# A nanobody against an Actinomycetota single-stranded DNA-binding protein

The target was a single-stranded DNA-binding protein from an Actinomycetota bacterium.

Target sequence: MANKGNQYKNRVELAGRVSGEPSEKTLPSGDVVAEFRLVIDRDDREGVDTLDVAVWKAQLRKRALSLEAEEWIGIKGVLRRRFWKGSTGIASRWQVEAREIERI

Starting nanobody, numbered sequentially: QVQLQESGGGLVQAGGSLRLSCAVSGIKVSDDPMYWYRQAPGKQRELVAIIRPSGSTLYADSAKGRFTISRDNTKNTVYLQMDNLKPEDTAVYYCNADVSLRDYWGQGTQVTVSS

Co-folded model of the target and the binder:
Amino acid sequence: MANKGNQYKNRVELAGRVSGEPSEKTLPSGDVVAEFRLVIDRDDREGVDTLDVAVWKAQLRKRALSLEAEEWIGIKGVLRRRFWKGSTGIASRWQVEAREIERI
Amino acid sequence: QVQLQESGGGLVQAGGSLRLSCAVSGIKVSDDPMYWYRQAPGKQRELVAIIRPSGSTLYADSAKGRFTISRDNTKNTVYLQMDNLKPEDTAVYYCNADVSLRDYWGQGTQVTVSS
């Protein structure tokens, strides 16, 4: 039997529309990240979810930067909390760290 | 089946201009994102510019204000106009297409900027 006992799990699978224009930035550490938002309609109540997506791997950042607003995509990834020094102390936010991006 | 062929490289004095061309066959340049990359000696290949299917563009910081990516859909060709060239722009320039899950690269064209 697979999955006996306790296992840590962090998997996200999403399908939705790109919101706004993707951007890329270089962090003080020298790391490069591409970012965009994904919009997903709620099926259990009115409204939408707007999810922040971060992309670290160079090849995947290339794909992310080519995305346009309203484009439909699928994402597989993990949920991560990112921390950095802000102007008033330590800041953080939750992001989906993309491992795969596919146009649908 | 998809082929990308760069041309227009060469030797140019600092402050000069070059126009690179990328002739494309097997896909339409308007259907998929098209990219210019460059690779200087001893450095990793780096993004220079993107033109998206919509015609919108994105530039690396090193290229902003000096380089312009464009395309001619009837000739199925992507261009990189490079103005105010600097010795730091010396590199092999590559045309690239991202089609579904496949990358297609040209052979590259050498740009050498002398001071």

Every structure and binding change we will discuss came from a model's predictions rather than from measurement.

## 1. L58W

L58W: a far better binder, by prediction. The starting nanobody had no dependable placement on the target, but with tryptophan at this CDR2 position, it settled with the ring against target L65. A broad aromatic face probably gave that helical leucine more nonpolar surface to rest on. This variant became the parent.

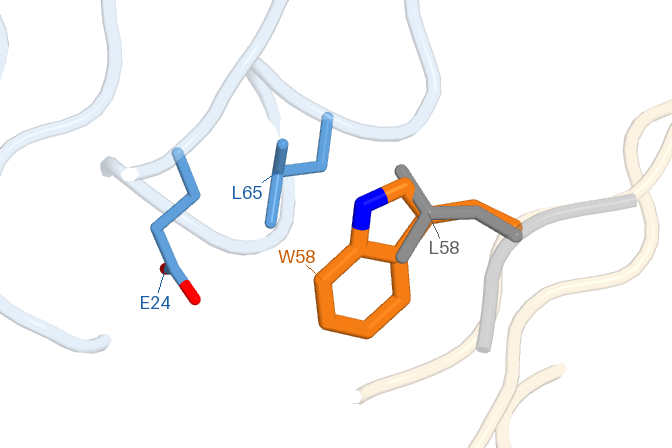
L58W beside target E24 and L65, with the old side chain gray, the new one orange and target residues blue. Dashes in these pictures mark polar contacts in a single prediction; a bond that most other predictions lack is treated as absent in the text.

## 2. S56Y

With S56Y in place, predicted binding fell. Serine, also in CDR2, had only grazed target E68, and tyrosine found no lasting contact. So an extra aromatic ring brought no automatic benefit, although the contacts left the decline unexplained.

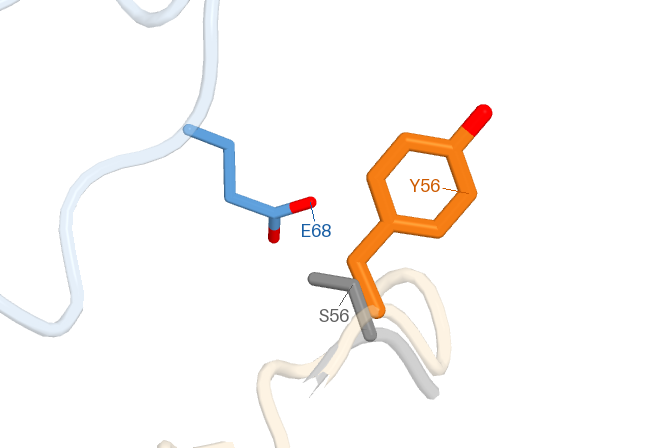
S56Y near target E68.

## 3. N96K

With N96K, the nanobody was expected to grip the target less well. This CDR3 asparagine had hydrogen-bonded to target K62, whereas lysine held no consistent contact. Notice that binder Y35, Y37 and D103 also lost interactions with K62. A second positive charge had probably disturbed the whole group around it.

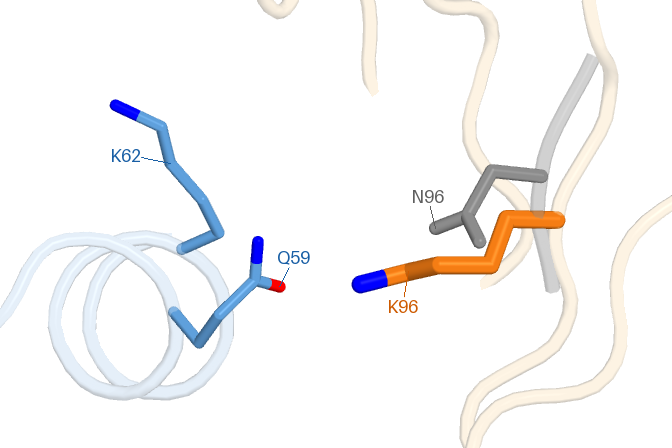
N96K with target Q59 and K62.

## 4. L101Y

The L101Y variant, modelled with the target, seemed a stronger binder. Leucine in CDR3 had merely brushed target R63, I101 and E102. Tyrosine lay against R63 and E102, plausibly because a flat ring with a polar tip suits long, charged side chains. The parent now carried L58W and L101Y.

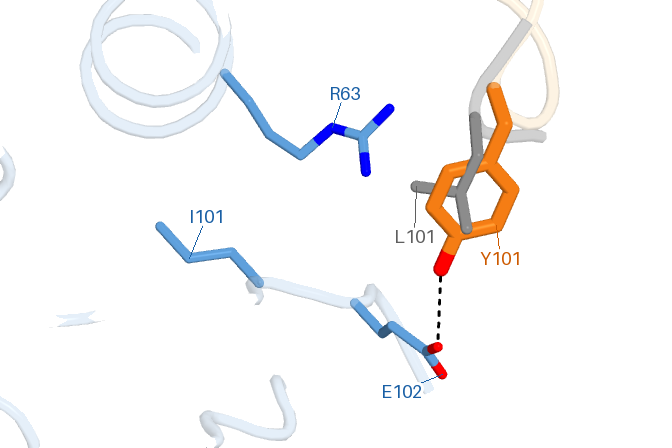
L101Y with target R63, I101 and E102.

## 5. Y35R

Y35R made the nanobody bind far worse in the model. The CDR1 tyrosine had rested on target K62 and S66 and hydrogen-bonded to the K62 backbone. Arginine still touched K62 and bonded to S66, but it brought two positive charges together. Binder Y37 and N96 lost their hold on K62, and binder D98 lost its salt bridge to target R63. A new bond from binder Y101 to the target R103 backbone did not compensate.

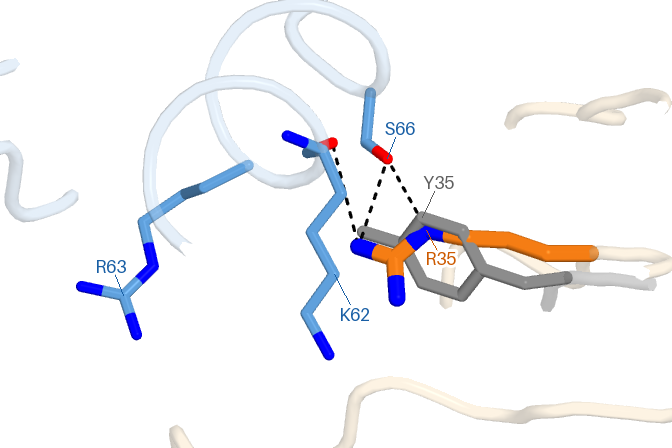
Y35R with target K62, R63 and S66.

## 6. I50N

I50N: a much worse predicted binder. This CDR2 isoleucine had nestled against target L65 and S66, and asparagine traded that for a hydrogen bond to the L65 backbone. Nearby, binder S56 gained a bond to target E68 while the backbone of binder S54 lost one. Nonpolar fit seemed to matter more here than a polar link.

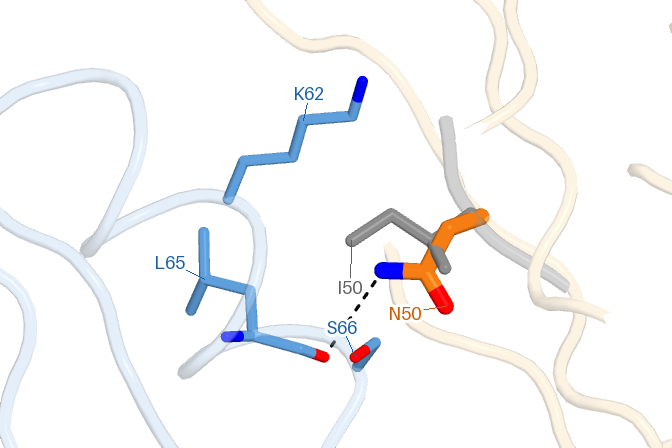
I50N with target K62, L65 and S66.

## 7. W58L

With W58L in place, computed binding dropped sharply. This undid our first edit, now with binder Y101 present. Tryptophan had covered target E24 and L65, while leucine only skimmed E21, P22 and L65. Binder I50 also left target S66, and the bond to target E68 from the binder's S54 backbone gave way to one from S56. The ring apparently helped seat the rest of CDR2.

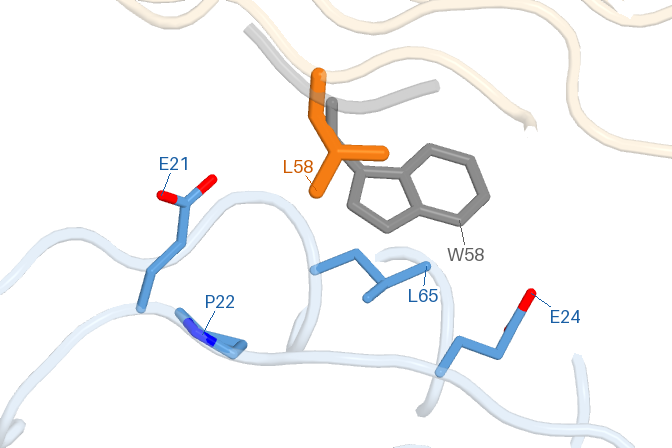
W58L with target E21, P22, E24 and L65.

## 8. D98R

With D98R, the predicted grip was far weaker. The CDR3 aspartate had formed a salt bridge with target R63, and with arginine there, the model could no longer place the nanobody reliably. Repulsion from this positive stretch of helix was the likely cause.

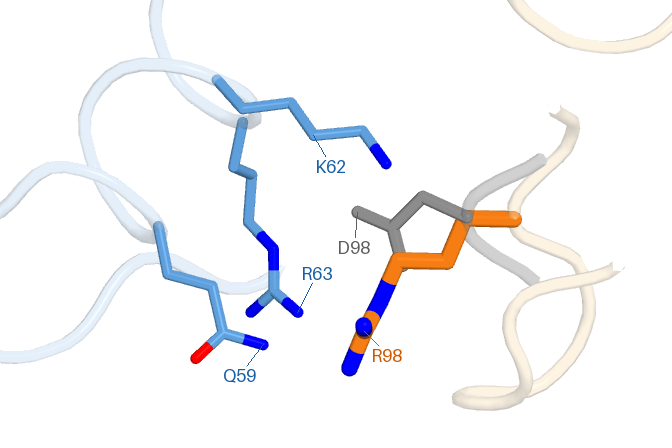
D98R with target Q59, K62 and R63.

## 9. Y35E

The modelled Y35E variant seemed a much weaker binder. You might expect glutamate to suit target K62, yet with tyrosine's packing and backbone bond removed, no convincing complex emerged. Both charges had now fared badly here, suggesting that the ring itself mattered.

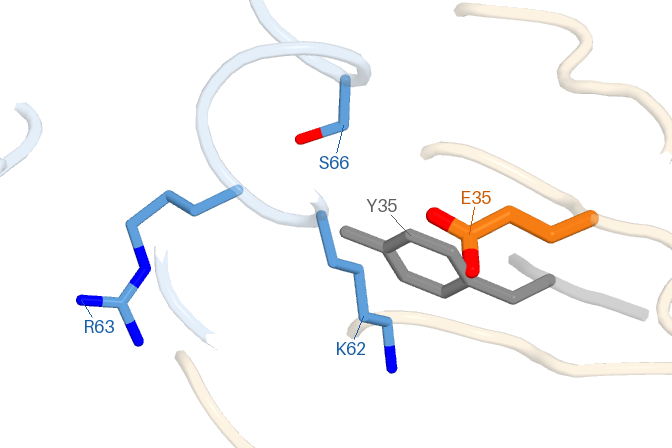
Y35E with target K62, R63 and S66.

## 10. R52L

R52L made predicted binding far worse. Consider how much this CDR2 arginine had done: it formed a salt bridge with target E21, hydrogen-bonded to the backbones of L65 and L67, and leaned on S66 and E68. Leucine could supply neither charge nor side-chain hydrogen bonds, and the nanobody's placement became uncertain.

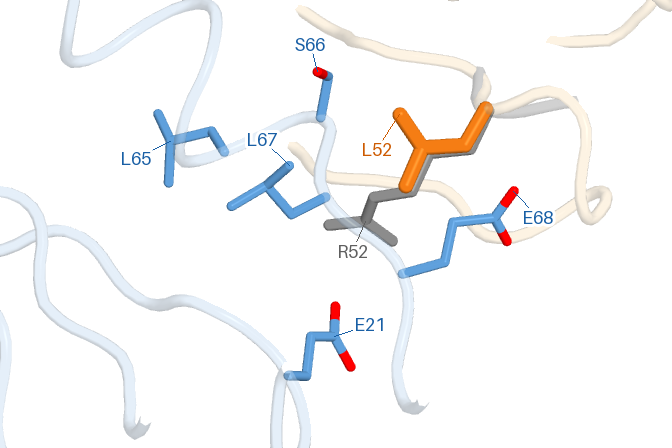
R52L laid onto the parent's pose, with target E21, L65, S66, L67 and E68.

## 11. Y35N

Y35N: a far poorer binder, according to the model. Asparagine scarcely reached target K62, giving up tyrosine's backbone bond and its packing on K62 and S66. Binder D98 gained a salt bridge to K62, but that was not enough. A neutral replacement had thus done badly too, again pointing to the ring.

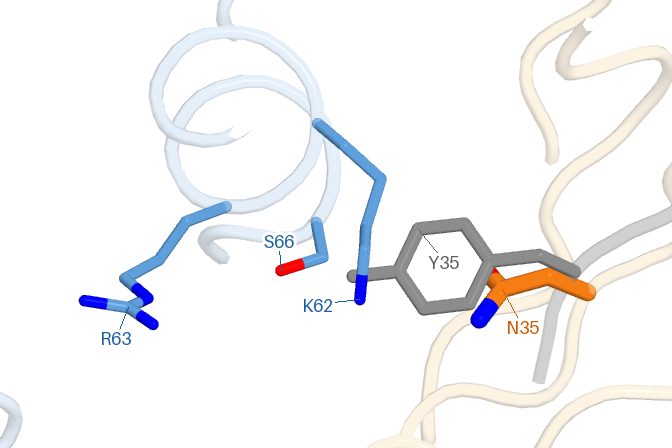
Y35N with target K62, R63 and S66.

## 12. I50Y

With I50Y in place, predicted binding fell steeply. Tyrosine kept contact with target S66 but exchanged packing on L65 for a bond to its backbone. Binder R52 lost its links to target E21 and the L65 backbone, and binder Y35 lost its bond to the K62 backbone. Binder P33, R52 and S56 did pick up contacts, with target R103, S66 and E68 respectively. Still, the larger side chain seemed to have displaced more valuable ones.

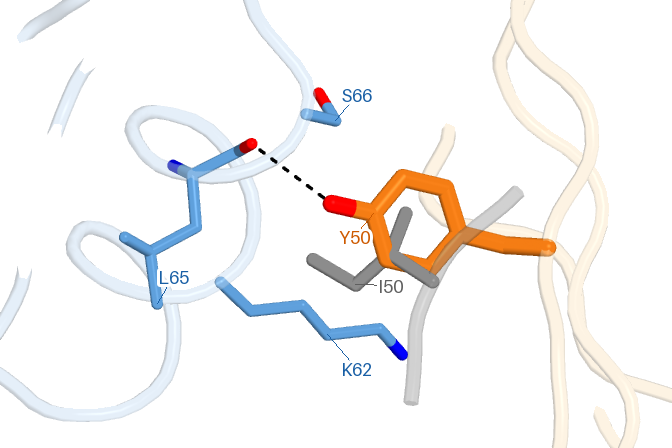
I50Y with target K62, L65 and S66.

## 13. S54T

With S54T, the nanobody was predicted to hold the target less well. The CDR2 serine had hydrogen-bonded to target E68 through both side chain and backbone. Threonine kept the side-chain bond and added packing, and binder S56 also bonded to E68, but the backbone bond disappeared. Perhaps the extra methyl group shifted the loop.

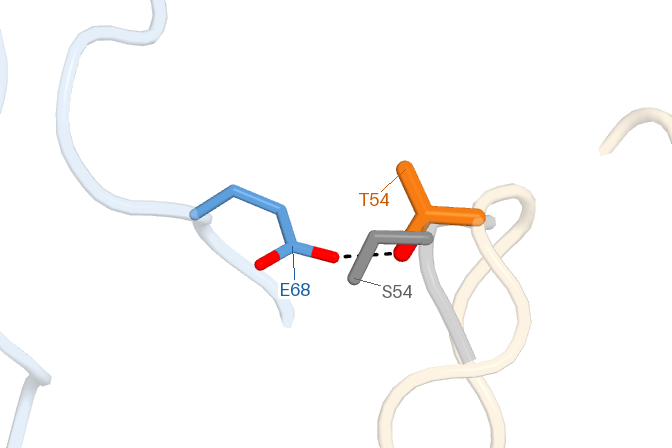
S54T beside target E68.

## 14. I50V

The I50V variant appeared to be a weaker binder in the model. Valine, one carbon smaller, lost target L65 and hardly met S66. The penalty was milder than for asparagine or tyrosine, suggesting that this spot favored nonpolar character at about isoleucine's size.

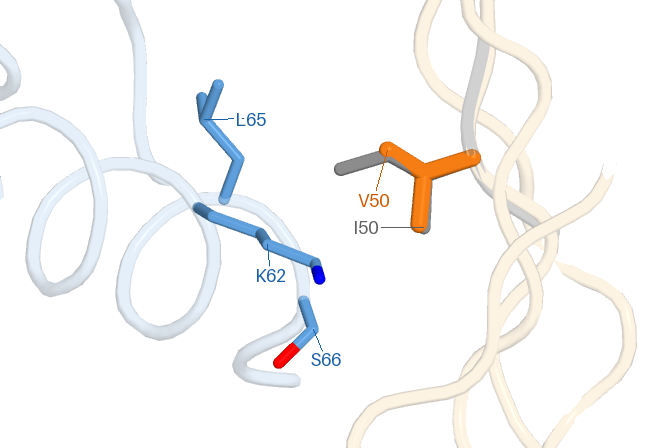
I50V with target K62, L65 and S66.

## 15. D98E

D98E made the nanobody bind better in the prediction. Glutamate preserved the salt bridge to target R63 with a longer reach. Binder Y101 gained a hydrogen bond to the target R103 backbone, while binder Y35 lost its bond to the K62 backbone. The added length may have let CDR3 sit more comfortably. This edit joined L58W and L101Y in the parent.

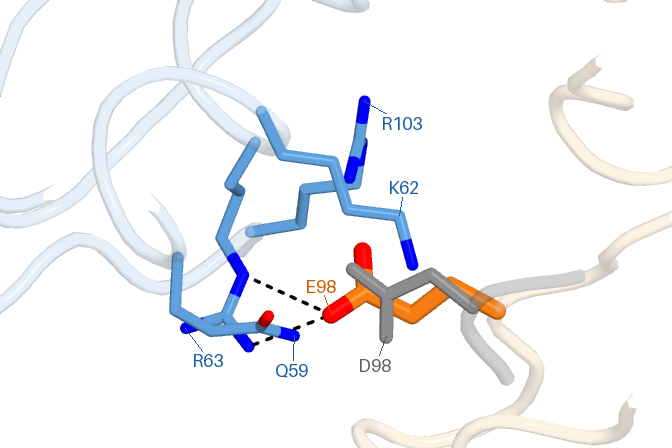
D98E with target Q59, K62, R63 and R103.

## 16. R52N

R52N: a much weaker binder, as computed. Asparagine still lay against target S66 and E68, but the E21 salt bridge and the bonds to the L65 and L67 backbones were gone. Binder S54 also lost its backbone bond to E68, while S56 gained a bond there. Like leucine, asparagine apparently lacked the necessary reach and charge.

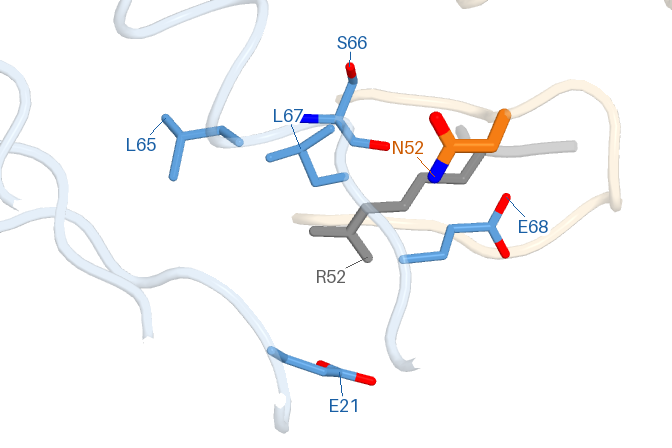
R52N with target E21, L65, S66, L67 and E68.

## What this target wanted

The best design combined L58W, D98E and L101Y. It was predicted to bind far better than the start, with a confidently modelled interface.

Final sequence: QVQLQESGGGLVQAGGSLRLSCAVSGIKVSDDPMYWYRQAPGKQRELVAIIRPSGSTWYADSAKGRFTISRDNTKNTVYLQMDNLKPEDTAVYYCNAEVSYRDYWGQGTQVTVSS

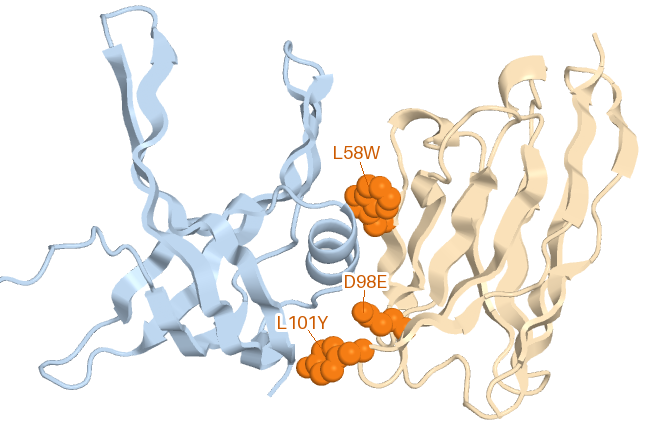
The final complex, with the target pale blue, the binder pale orange and the changed side chains as orange spheres.

So what did the predictions favor? Around the target's positive helix, they favored aromatic, neutral polar and acidic partners. Binder Y35 and Y37 flanked target K62, N96 hydrogen-bonded to it, and D103 paired with it while also bonding to Q59. Target R63 was best served by glutamate at binder position 98 and tyrosine at 101, whose contacts extended to the target strand at E102 and R103.

Around target L65 and S66, the predictions favored close packing: tryptophan at binder position 58 and isoleucine at 50, with P33 alongside. At the target's acidic loop residues, they favored arginine at binder position 52, linking E21 and nearby backbone groups, and a small serine at 54, holding E68.

They disfavored positive charge at binder positions 35, 96 and 98, removing the ring at 35 or 58, replacing R52, resizing I50 or making it polar, and adding bulk at 54 or 56. Above all, a new hydrogen bond was a poor trade when it cost the packing or salt bridges that seemed to anchor the interface.